The target is signal peptidase complex subunit 3 from Eucestoda: MSALMIATFLSTAFLDNTISVDLGVGNVVVQVAEDFTVSTPTRNDLGRLRIDIKANVEPLFNWNVKQLFIFLAAEYKTPSNSLNQVALWDKIIRRGENYDIQYKSMKGKYPFWDDGSGLRNNDNVTLKFYWNIIPNAGIMPLRSSGSQVVFSFPPTYYETVQ

The starting design is a 69-residue minibinder: EEERIRIILAAPPDDDDDDARTIRAIARFFFRNARRKKKGGKYTIQVIFFSPSAGGSVRAHIIRYRFSQ

Predicted structure:
Amino acid sequence: MSALMIATFLSTAFLDNTISVDLGVGNVVVQVAEDFTVSTPTRNDLGRLRIDIKANVEPLFNWNVKQLFIFLAAEYKTPSNSLNQVALWDKIIRRGENYDIQYKSMKGKYPFWDDGSGLRNNDNVTLKFYWNIIPNAGIMPLRSSGSQVVFSFPPTYYETVQ
Amino acid sequence: EEERIRIILAAPPDDDDDDARTIRAIARFFFRNARRKKKGGKYTIQVIFFSPSAGGSVRAHIIRYRFSQ
Repeated sequence: MSALMIATFLSTAFLDNTISVDLGVGNVVVQVAEDFTVSTPTRNDLGRLRIDIKANVEPLFNWNVKQLFIFLAAEYKTPSNSLNQVALWDKIIRRGENYDIQYKSMKGKYPFWDDGSGLRNNDNVTLKFYWNIIPNAGIMPLRSSGSQVVFSFPPTYYETVQ
Repeated sequence: EEERIRIILAAPPDDDDDDARTIRAIARFFFRNARRKKKGGKYTIQVIFFSPSAGGSVRAHIIRYRFSQ
């Protein structure tokens, strides 16, 4: 094993870092989506929440990283599906851009819509921060933060008084 | 015994290329991650793209993938 091969191995081994992400969730409500299909009246849950994100992604930018694709997803179980994943927000960060991510009380970029009644009274919804490294050369594995927050949707729908 | 995984994504409005690329990237990530974790047994991945419309309806496009050893 040459010294070059050892140096290459060590550099890649130390560059496979994770980052710490501070996540927060607030103002969680669930409501019935206003839209219905014509053929059958179906009720679809629409979740609303505010999200706090604080992270510095600089450690993820080693010599081989061109850009970072990050996104935030909610994961939950329903009787019909062992895992449901809903994307709420995303961002692309290129080398040399601002590596500090700070959002307080952020609305998601995408609606938290369920194809049914899977959100109301769901007591184990997990918010997770994911990233995908886009390298200058080769293919990098997909990664996720170990940081997550678990929250609950209320047992009653948010409704306007008639 | 069949495990069912559901991926739900907002469809991008009216061919916004950047948002469409982002949504496809997220779908691809979840899809690959689900396949990596499932090394045996039968499972289904359902991908739903939805568009809240201004006509009082939600349009959804559903794609199902079935896998077995």

The binder's first strand pairs with the target strand around Leu83 and Gln85. Its helix lies across target Phe69, Phe71 and Tyr130, near the charged Asp90 and Lys109, while its second and third strands meet target Trp113 and Asp115. All structures and outcomes here come from a model, not from measurement. Each mutant is made by changing binder residues in the running best, initially the starting design.

## Mutant 1

What follows from changing arginine 6 to alanine and isoleucine 45 to valine?

Result: Computed binding goes down sharply, and the starting design stays. In the first strand, Arg6 forms a salt bridge with target Asp114 and a hydrogen bond with Asn84, while the binder's second-strand Ile45 has no stable contact. The mutant cannot be placed reliably, so neither mutation can be singled out.

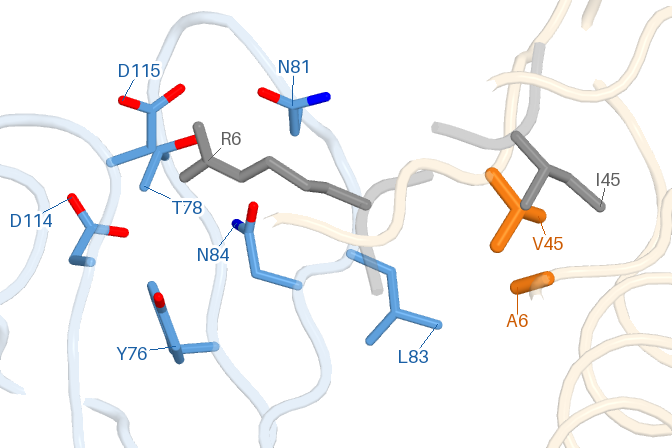
Arginine 6 to alanine and isoleucine 45 to valine, overlaid on the earlier pose near target Asn84 and Asp114, with old side chains gray, new ones orange and target residues blue. In every panel, a dashed line is a polar contact in that particular model; a bond that most other predictions lack is treated as absent in the text.

## Mutant 2

How does the design respond to isoleucine 7 to leucine with alanine 25 to phenylalanine?

Result: The predicted effect is strongly negative, and both are dropped. First-strand Ile7 only grazes target Gln85, whereas the helix's Ala25 sits against target Phe69. A large ring may not fit there, but no dependable pose emerges to confirm this.

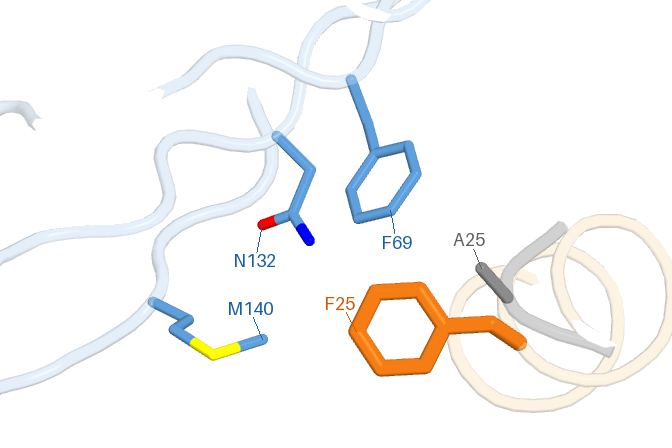
Alanine 25 to phenylalanine, beside target Phe69 and Asn132.

## Mutant 3

What do threonine 22 to arginine and phenylalanine 29 to leucine do in the helix?

Result: The modelled interface improves, making this the running best. Arg22 keeps threonine's contact with target Phe69, reaches Ile92 and forms a salt bridge with Asp90, despite the nearby positive Lys109. Binder Leu29 trades target Phe71 and Tyr130 for Phe69 and Asn132, retaining Leu142. The charge pair, the repacking or both may help.

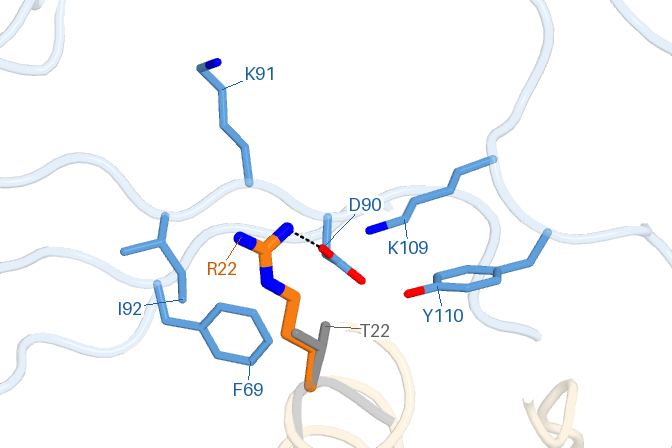
Threonine 22 to arginine, with target Asp90, Ile92 and Lys109.

## Mutant 4

What happens when arginine 6 to alanine accompanies phenylalanine 30 to leucine?

Result: Computed binding goes up, and both are carried forward. Ala6 loses the salt bridge to target Asp114 but keeps the backbone hydrogen bonds to Leu83 and Gln85. On the helix, Leu30 still meets target Phe71, Gln85 and Tyr130, giving up Ala73 and Leu142. The arginine is thus dispensable here, suggesting that mutant 1 suffers from its other mutation or its different background.

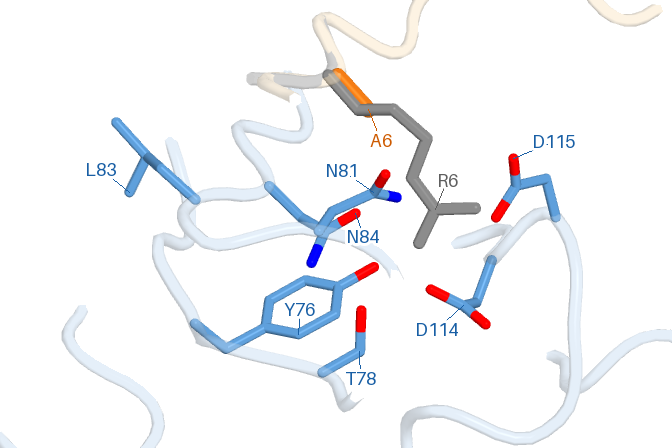
Arginine 6 to alanine, near target Leu83, Asn84 and Asp114.

## Mutant 5

How does the first strand take alanine 6 to leucine and isoleucine 8 to glutamate?

Result: This mutant is far inferior by the score and is discarded. The binder sits differently, and both positions lose their backbone pairing with the target. Putting a charge where Ile8 meets the target's hydrophobic Val86 is one plausible cause.

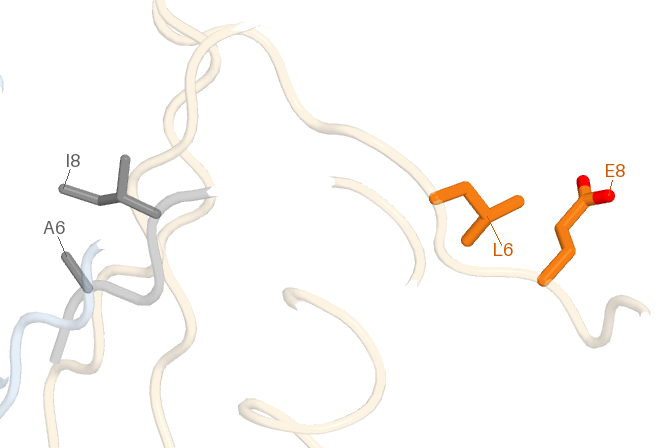
Alanine 6 to leucine and isoleucine 8 to glutamate on superimposed binders, with no target residue in drawing range.

## Mutant 6

What comes of glutamate 3 to threonine plus isoleucine 26 to alanine?

Result: The modelled interface deteriorates severely, so the running best stands. The binder shifts, losing Glu3's hydrogen bond to target Ser82 and Ile26's contacts with target Phe69, Phe71, Ala87 and Asp90. Alanine is probably too small to fill that space beneath the helix, though its effect is not isolated.

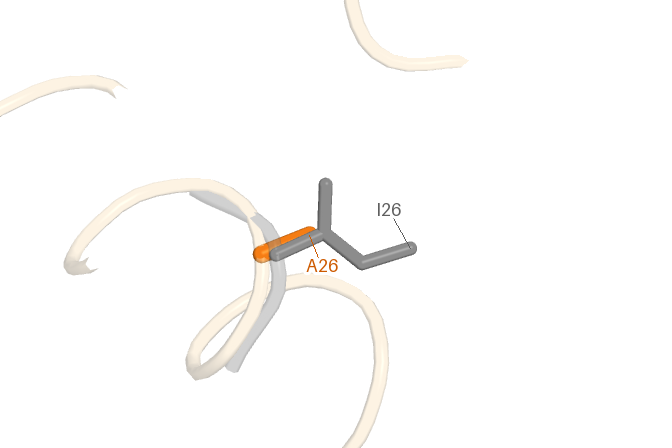
Isoleucine 26 to alanine on overlaid binders, with no target residue near enough to show.

## Mutant 7

Which way does the prediction move with aspartate 19 to proline and phenylalanine 50 to serine?

Result: Computed binding goes down, and neither is kept. Proline removes the helix's salt bridge to target Lys109. Second-strand Ser50 still touches target Trp113, but presumably offers it less surface than an aromatic ring does.

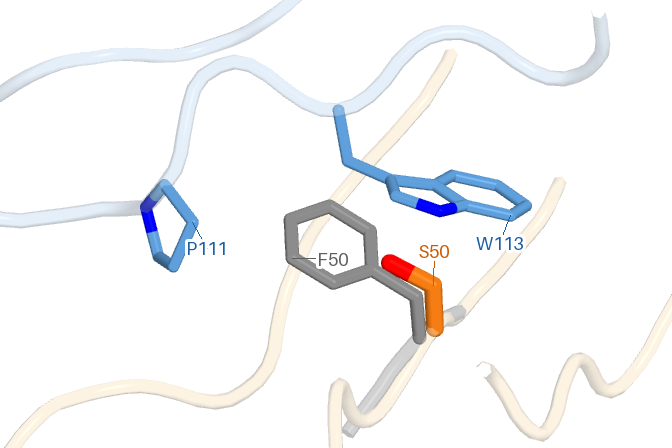
Phenylalanine 50 to serine, beside target Pro111 and Trp113.

## Mutant 8

What is the effect of arginine 22 to asparagine with isoleucine 26 to methionine?

Result: The predicted effect is about neutral, leaving the running best in place. Asn22 replaces the salt bridge to target Asp90 with a hydrogen bond. Binder Met26 keeps isoleucine's partners and adds target Tyr110. Each seems to preserve its predecessor's role, one polar and one hydrophobic.

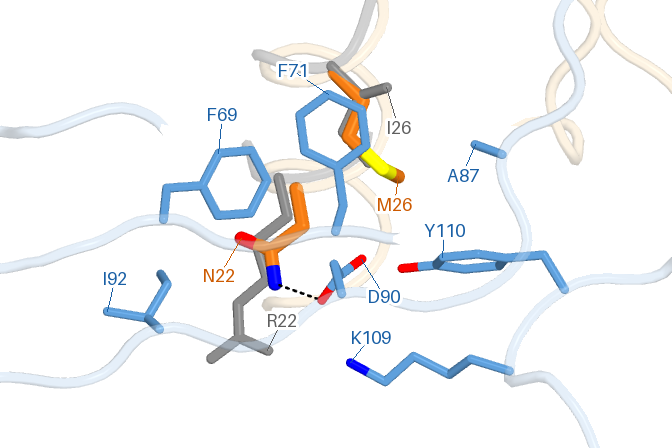
Arginine 22 to asparagine and isoleucine 26 to methionine, among target Phe69, Phe71, Asp90 and Tyr110.

## Mutant 9

How do isoleucine 8 to methionine and isoleucine 23 to threonine fare?

Result: The pair is inferior by the score and is set aside. The helix's Thr23 still meets target Tyr110, but Met8 loses the pairing with target Gln85 and Ala87. The binder shifts, bringing its Pro12 and Pro13 against target Ile134 and Phe69, which apparently fails to compensate.

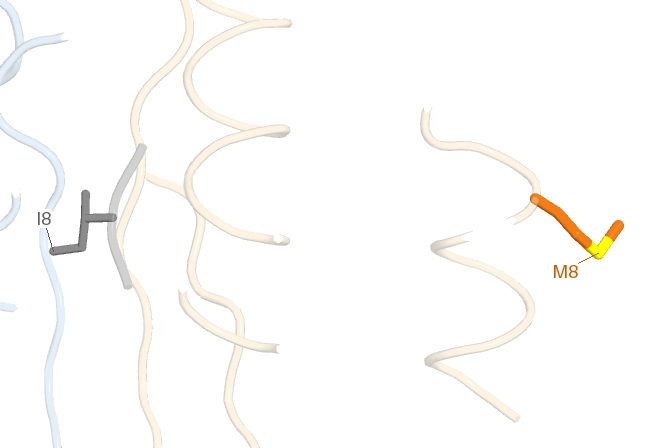
Isoleucine 8 to methionine on superimposed binders, without any target residue close enough to draw.

## Mutant 10

What if the first strand carries isoleucine 5 to arginine and isoleucine 8 to threonine?

Result: Computed binding goes down steeply, and the mutant is dropped. The isoleucines lie against target Leu83 and Val86, respectively. Polar replacements likely suit those hydrophobic partners poorly, although the model finds no trustworthy placement to inspect.

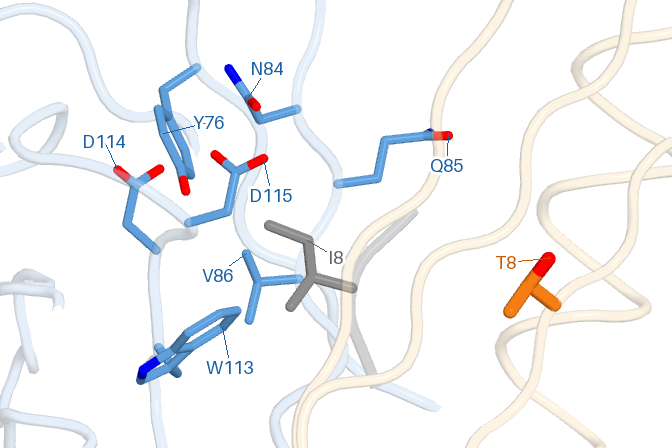
Isoleucine 8 to threonine, laid onto the earlier pose near target Gln85, Val86 and Trp113.

## Mutant 11

Where do glutamate 3 to aspartate and phenylalanine 50 to tyrosine leave the design?

Result: It is about level by the score, and neither is adopted. Asp3 preserves the hydrogen bond to target Ser82. Binder Tyr50 stays on target Trp113, touches Phe36 and hydrogen-bonds to Asn44. These conservative mutations add contacts without a clear net gain.

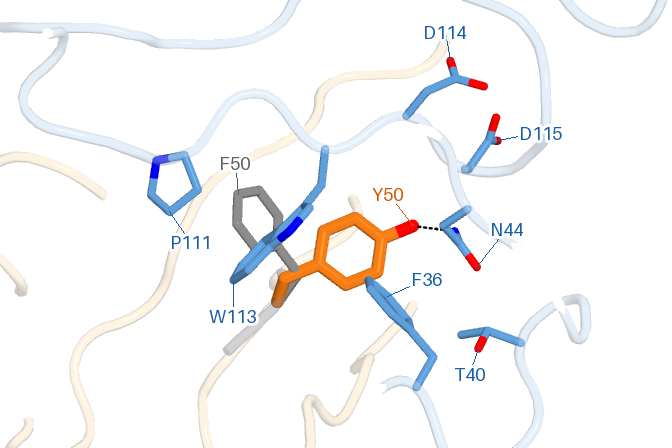
Phenylalanine 50 to tyrosine, with target Phe36, Asn44 and Trp113.

## Mutant 12

What do arginine 22 to histidine and lysine 39 to arginine bring?

Result: Computed binding hardly moves, so the running best remains. His22 hydrogen-bonds to target Asp90 and Lys109, perhaps balancing the lost salt bridge with relief from charge repulsion. Position 39, in a binder loop, makes no lasting contact either way.

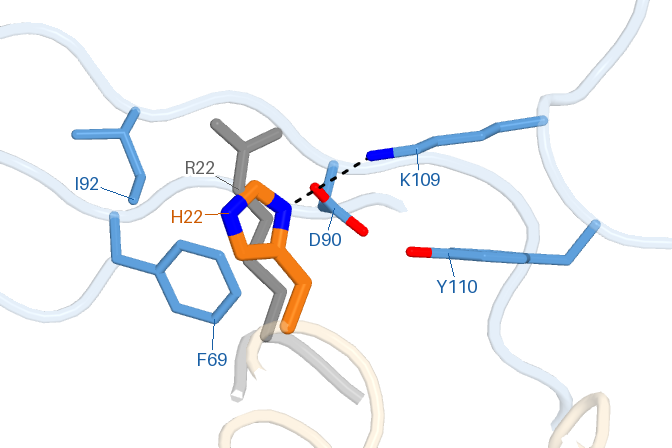
Arginine 22 to histidine, near target Asp90 and Lys109.

## Mutant 13

How does isoleucine 8 to proline combine with phenylalanine 50 to isoleucine?

Result: The modelled interface deteriorates greatly, and both are rejected. Ile50 still reaches target Trp113, but the binder adopts another pose, with its Pro8 disengaged. Proline lacks the backbone amide hydrogen used in strand pairing, which may explain the lost bonds to target Gln85 and Ala87.

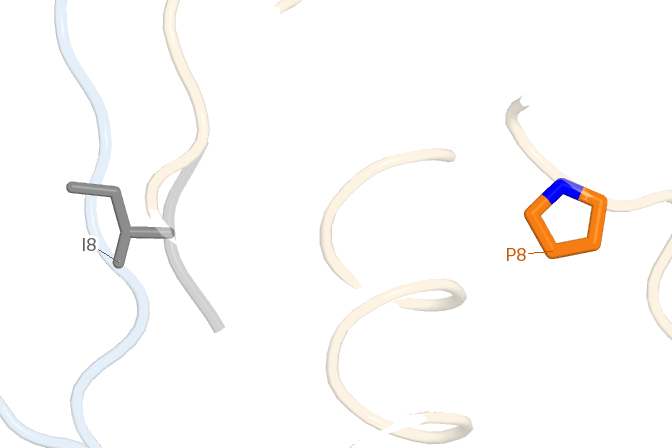
Isoleucine 8 to proline on overlaid binders, with no target residue within drawing distance.

## Mutant 14

What follows from arginine 4 to glutamine and asparagine 33 to tryptophan?

Result: The predicted effect is heavily negative, and the running best holds. Position 4 loses its contact with target Asn81 and its backbone bonding to Ser82. On the helix, Trp33 keeps target Leu142 and adds Tyr130. Glutamine could make the same backbone bonds as arginine, so the contacts leave the cause unclear.

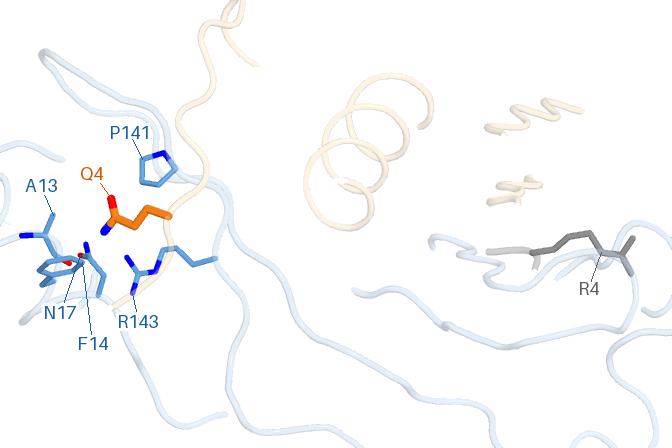
Arginine 4 to glutamine on superimposed binders, near target Phe14, Asn17 and Arg143.

## Mutant 15

What happens with aspartate 19 to threonine and valine 58 to isoleucine?

Result: This mutant is superior by the score and becomes the running best. Thr19 gives up the salt bridge and only brushes target Lys109 and Tyr110. In the third strand, Ile58 keeps valine's contact with target Trp113 and extends to Asp35 and Phe36. The extra packing may outweigh the lost charge pair, though neither mutation is tested alone.

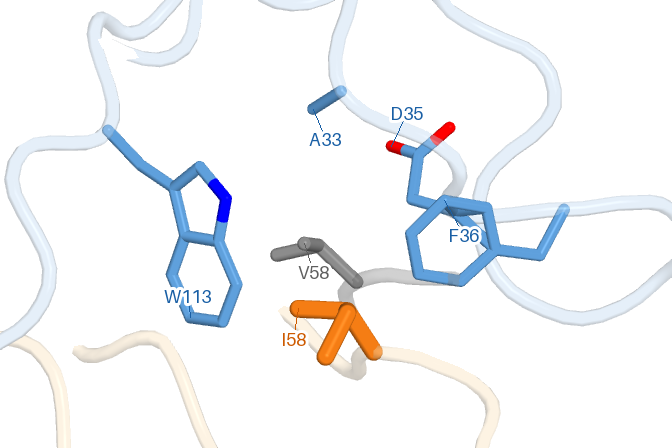
Valine 58 to isoleucine, beside target Asp35, Phe36 and Trp113.

## Mutant 16

How does the design take lysine 39 to arginine with phenylalanine 50 to arginine?

Result: The predicted effect is negative, so neither is retained. Binder Arg39 has no stable target contact. Arg50 stays against target Trp113 and gains a salt bridge with Asp115, which may not repay the loss of aromatic packing in this setting.

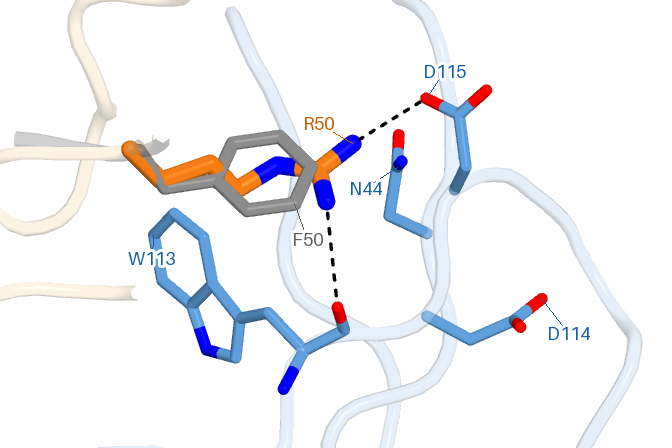
Phenylalanine 50 to arginine, with target Trp113 and Asp115.

## Mutant 17

What comes of isoleucine 26 to phenylalanine and glycine 56 to methionine?

Result: Computed binding goes far down, and the mutant is discarded. The binder shifts, position 26 leaves the patch around target Phe69 and Phe71, and third-strand position 56 loses its glancing contact with target Phe36. Either larger side chain could be crowding the interface.

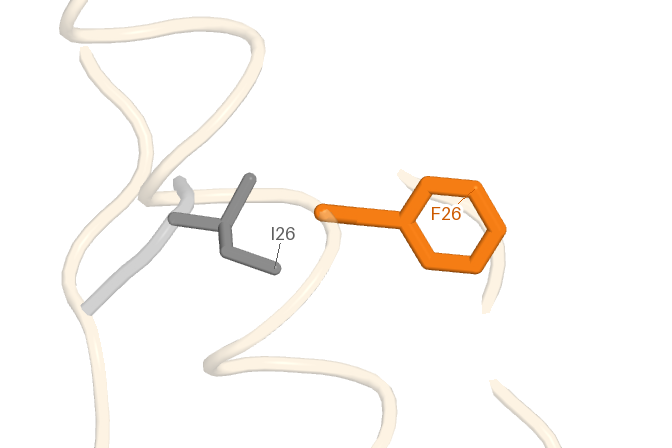
Isoleucine 26 to phenylalanine on overlaid binders, with no target residue close enough to appear.

## Mutant 18

What if phenylalanine 50 to arginine is paired with alanine 60 to lysine?

Result: Computed binding is essentially unchanged, and the running best stays. Arg50 still touches target Trp113. Where the third strand's Ala60 only skims target Thr40, Lys60 lies against target Trp113 and forms a salt bridge with Asp115. Comparison with mutant 16 suggests that the lysine may offset a cost of the arginine.

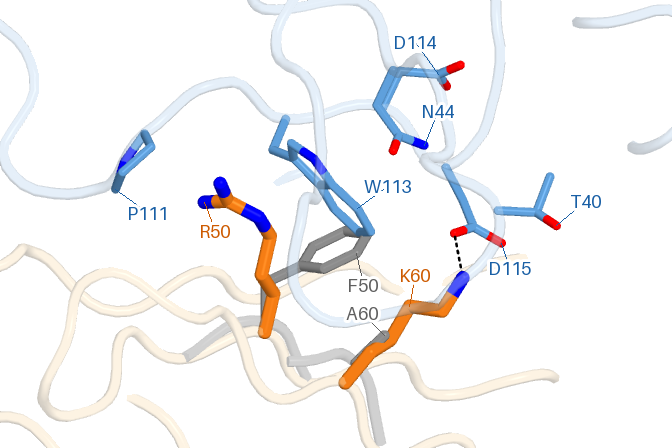
Phenylalanine 50 to arginine and alanine 60 to lysine, near target Thr40, Trp113 and Asp115.

## The overall best

Mutant 15 is the overall best: EEERIAIILAAPPDDDDDTARRIRAIARLLFRNARRKKKGGKYTIQVIFFSPSAGGSIRAHIIRYRFSQ

It carries arginine 6 to alanine, aspartate 19 to threonine, threonine 22 to arginine, phenylalanine 29 to leucine, phenylalanine 30 to leucine and valine 58 to isoleucine. It is far superior to the starting design by the score, and its interface is predicted with confidence.

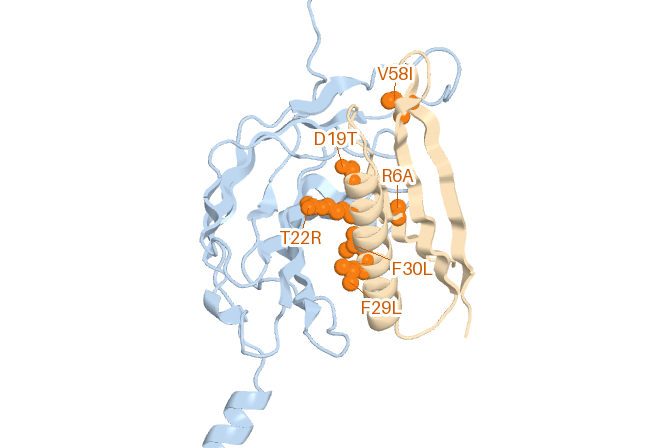
The whole final complex, with the target pale blue, the binder pale orange and side chains that differ from the start as orange spheres.

## What this target wants

The predictions favor a first strand whose positions 4, 6 and 8 pair through the backbone with target Ser82, Leu83, Gln85 and Ala87. Alanine can suffice at binder position 6, while isoleucines at 5 and 8 cover target Leu83 and Val86.

On the helix, they favor alanine at 25 and medium-sized hydrophobic side chains at 26, 29 and 30, facing the patch around target Phe69, Phe71 and Tyr130. Position 22 suits a partner for target Asp90, whether arginine, asparagine or histidine. Around target Trp113 and Phe36, phenylalanine or tyrosine at binder position 50 and isoleucine at 58 fit well.

The predictions argue against replacing the binder's Ile8, charging position 5, shrinking position 26, or putting a ring at 25 or 26. Salt bridges alone are a poor guide, since mutants 4 and 15 each lose one and still improve in the model. Because the mutations come in pairs, these preferences for single positions remain inferences.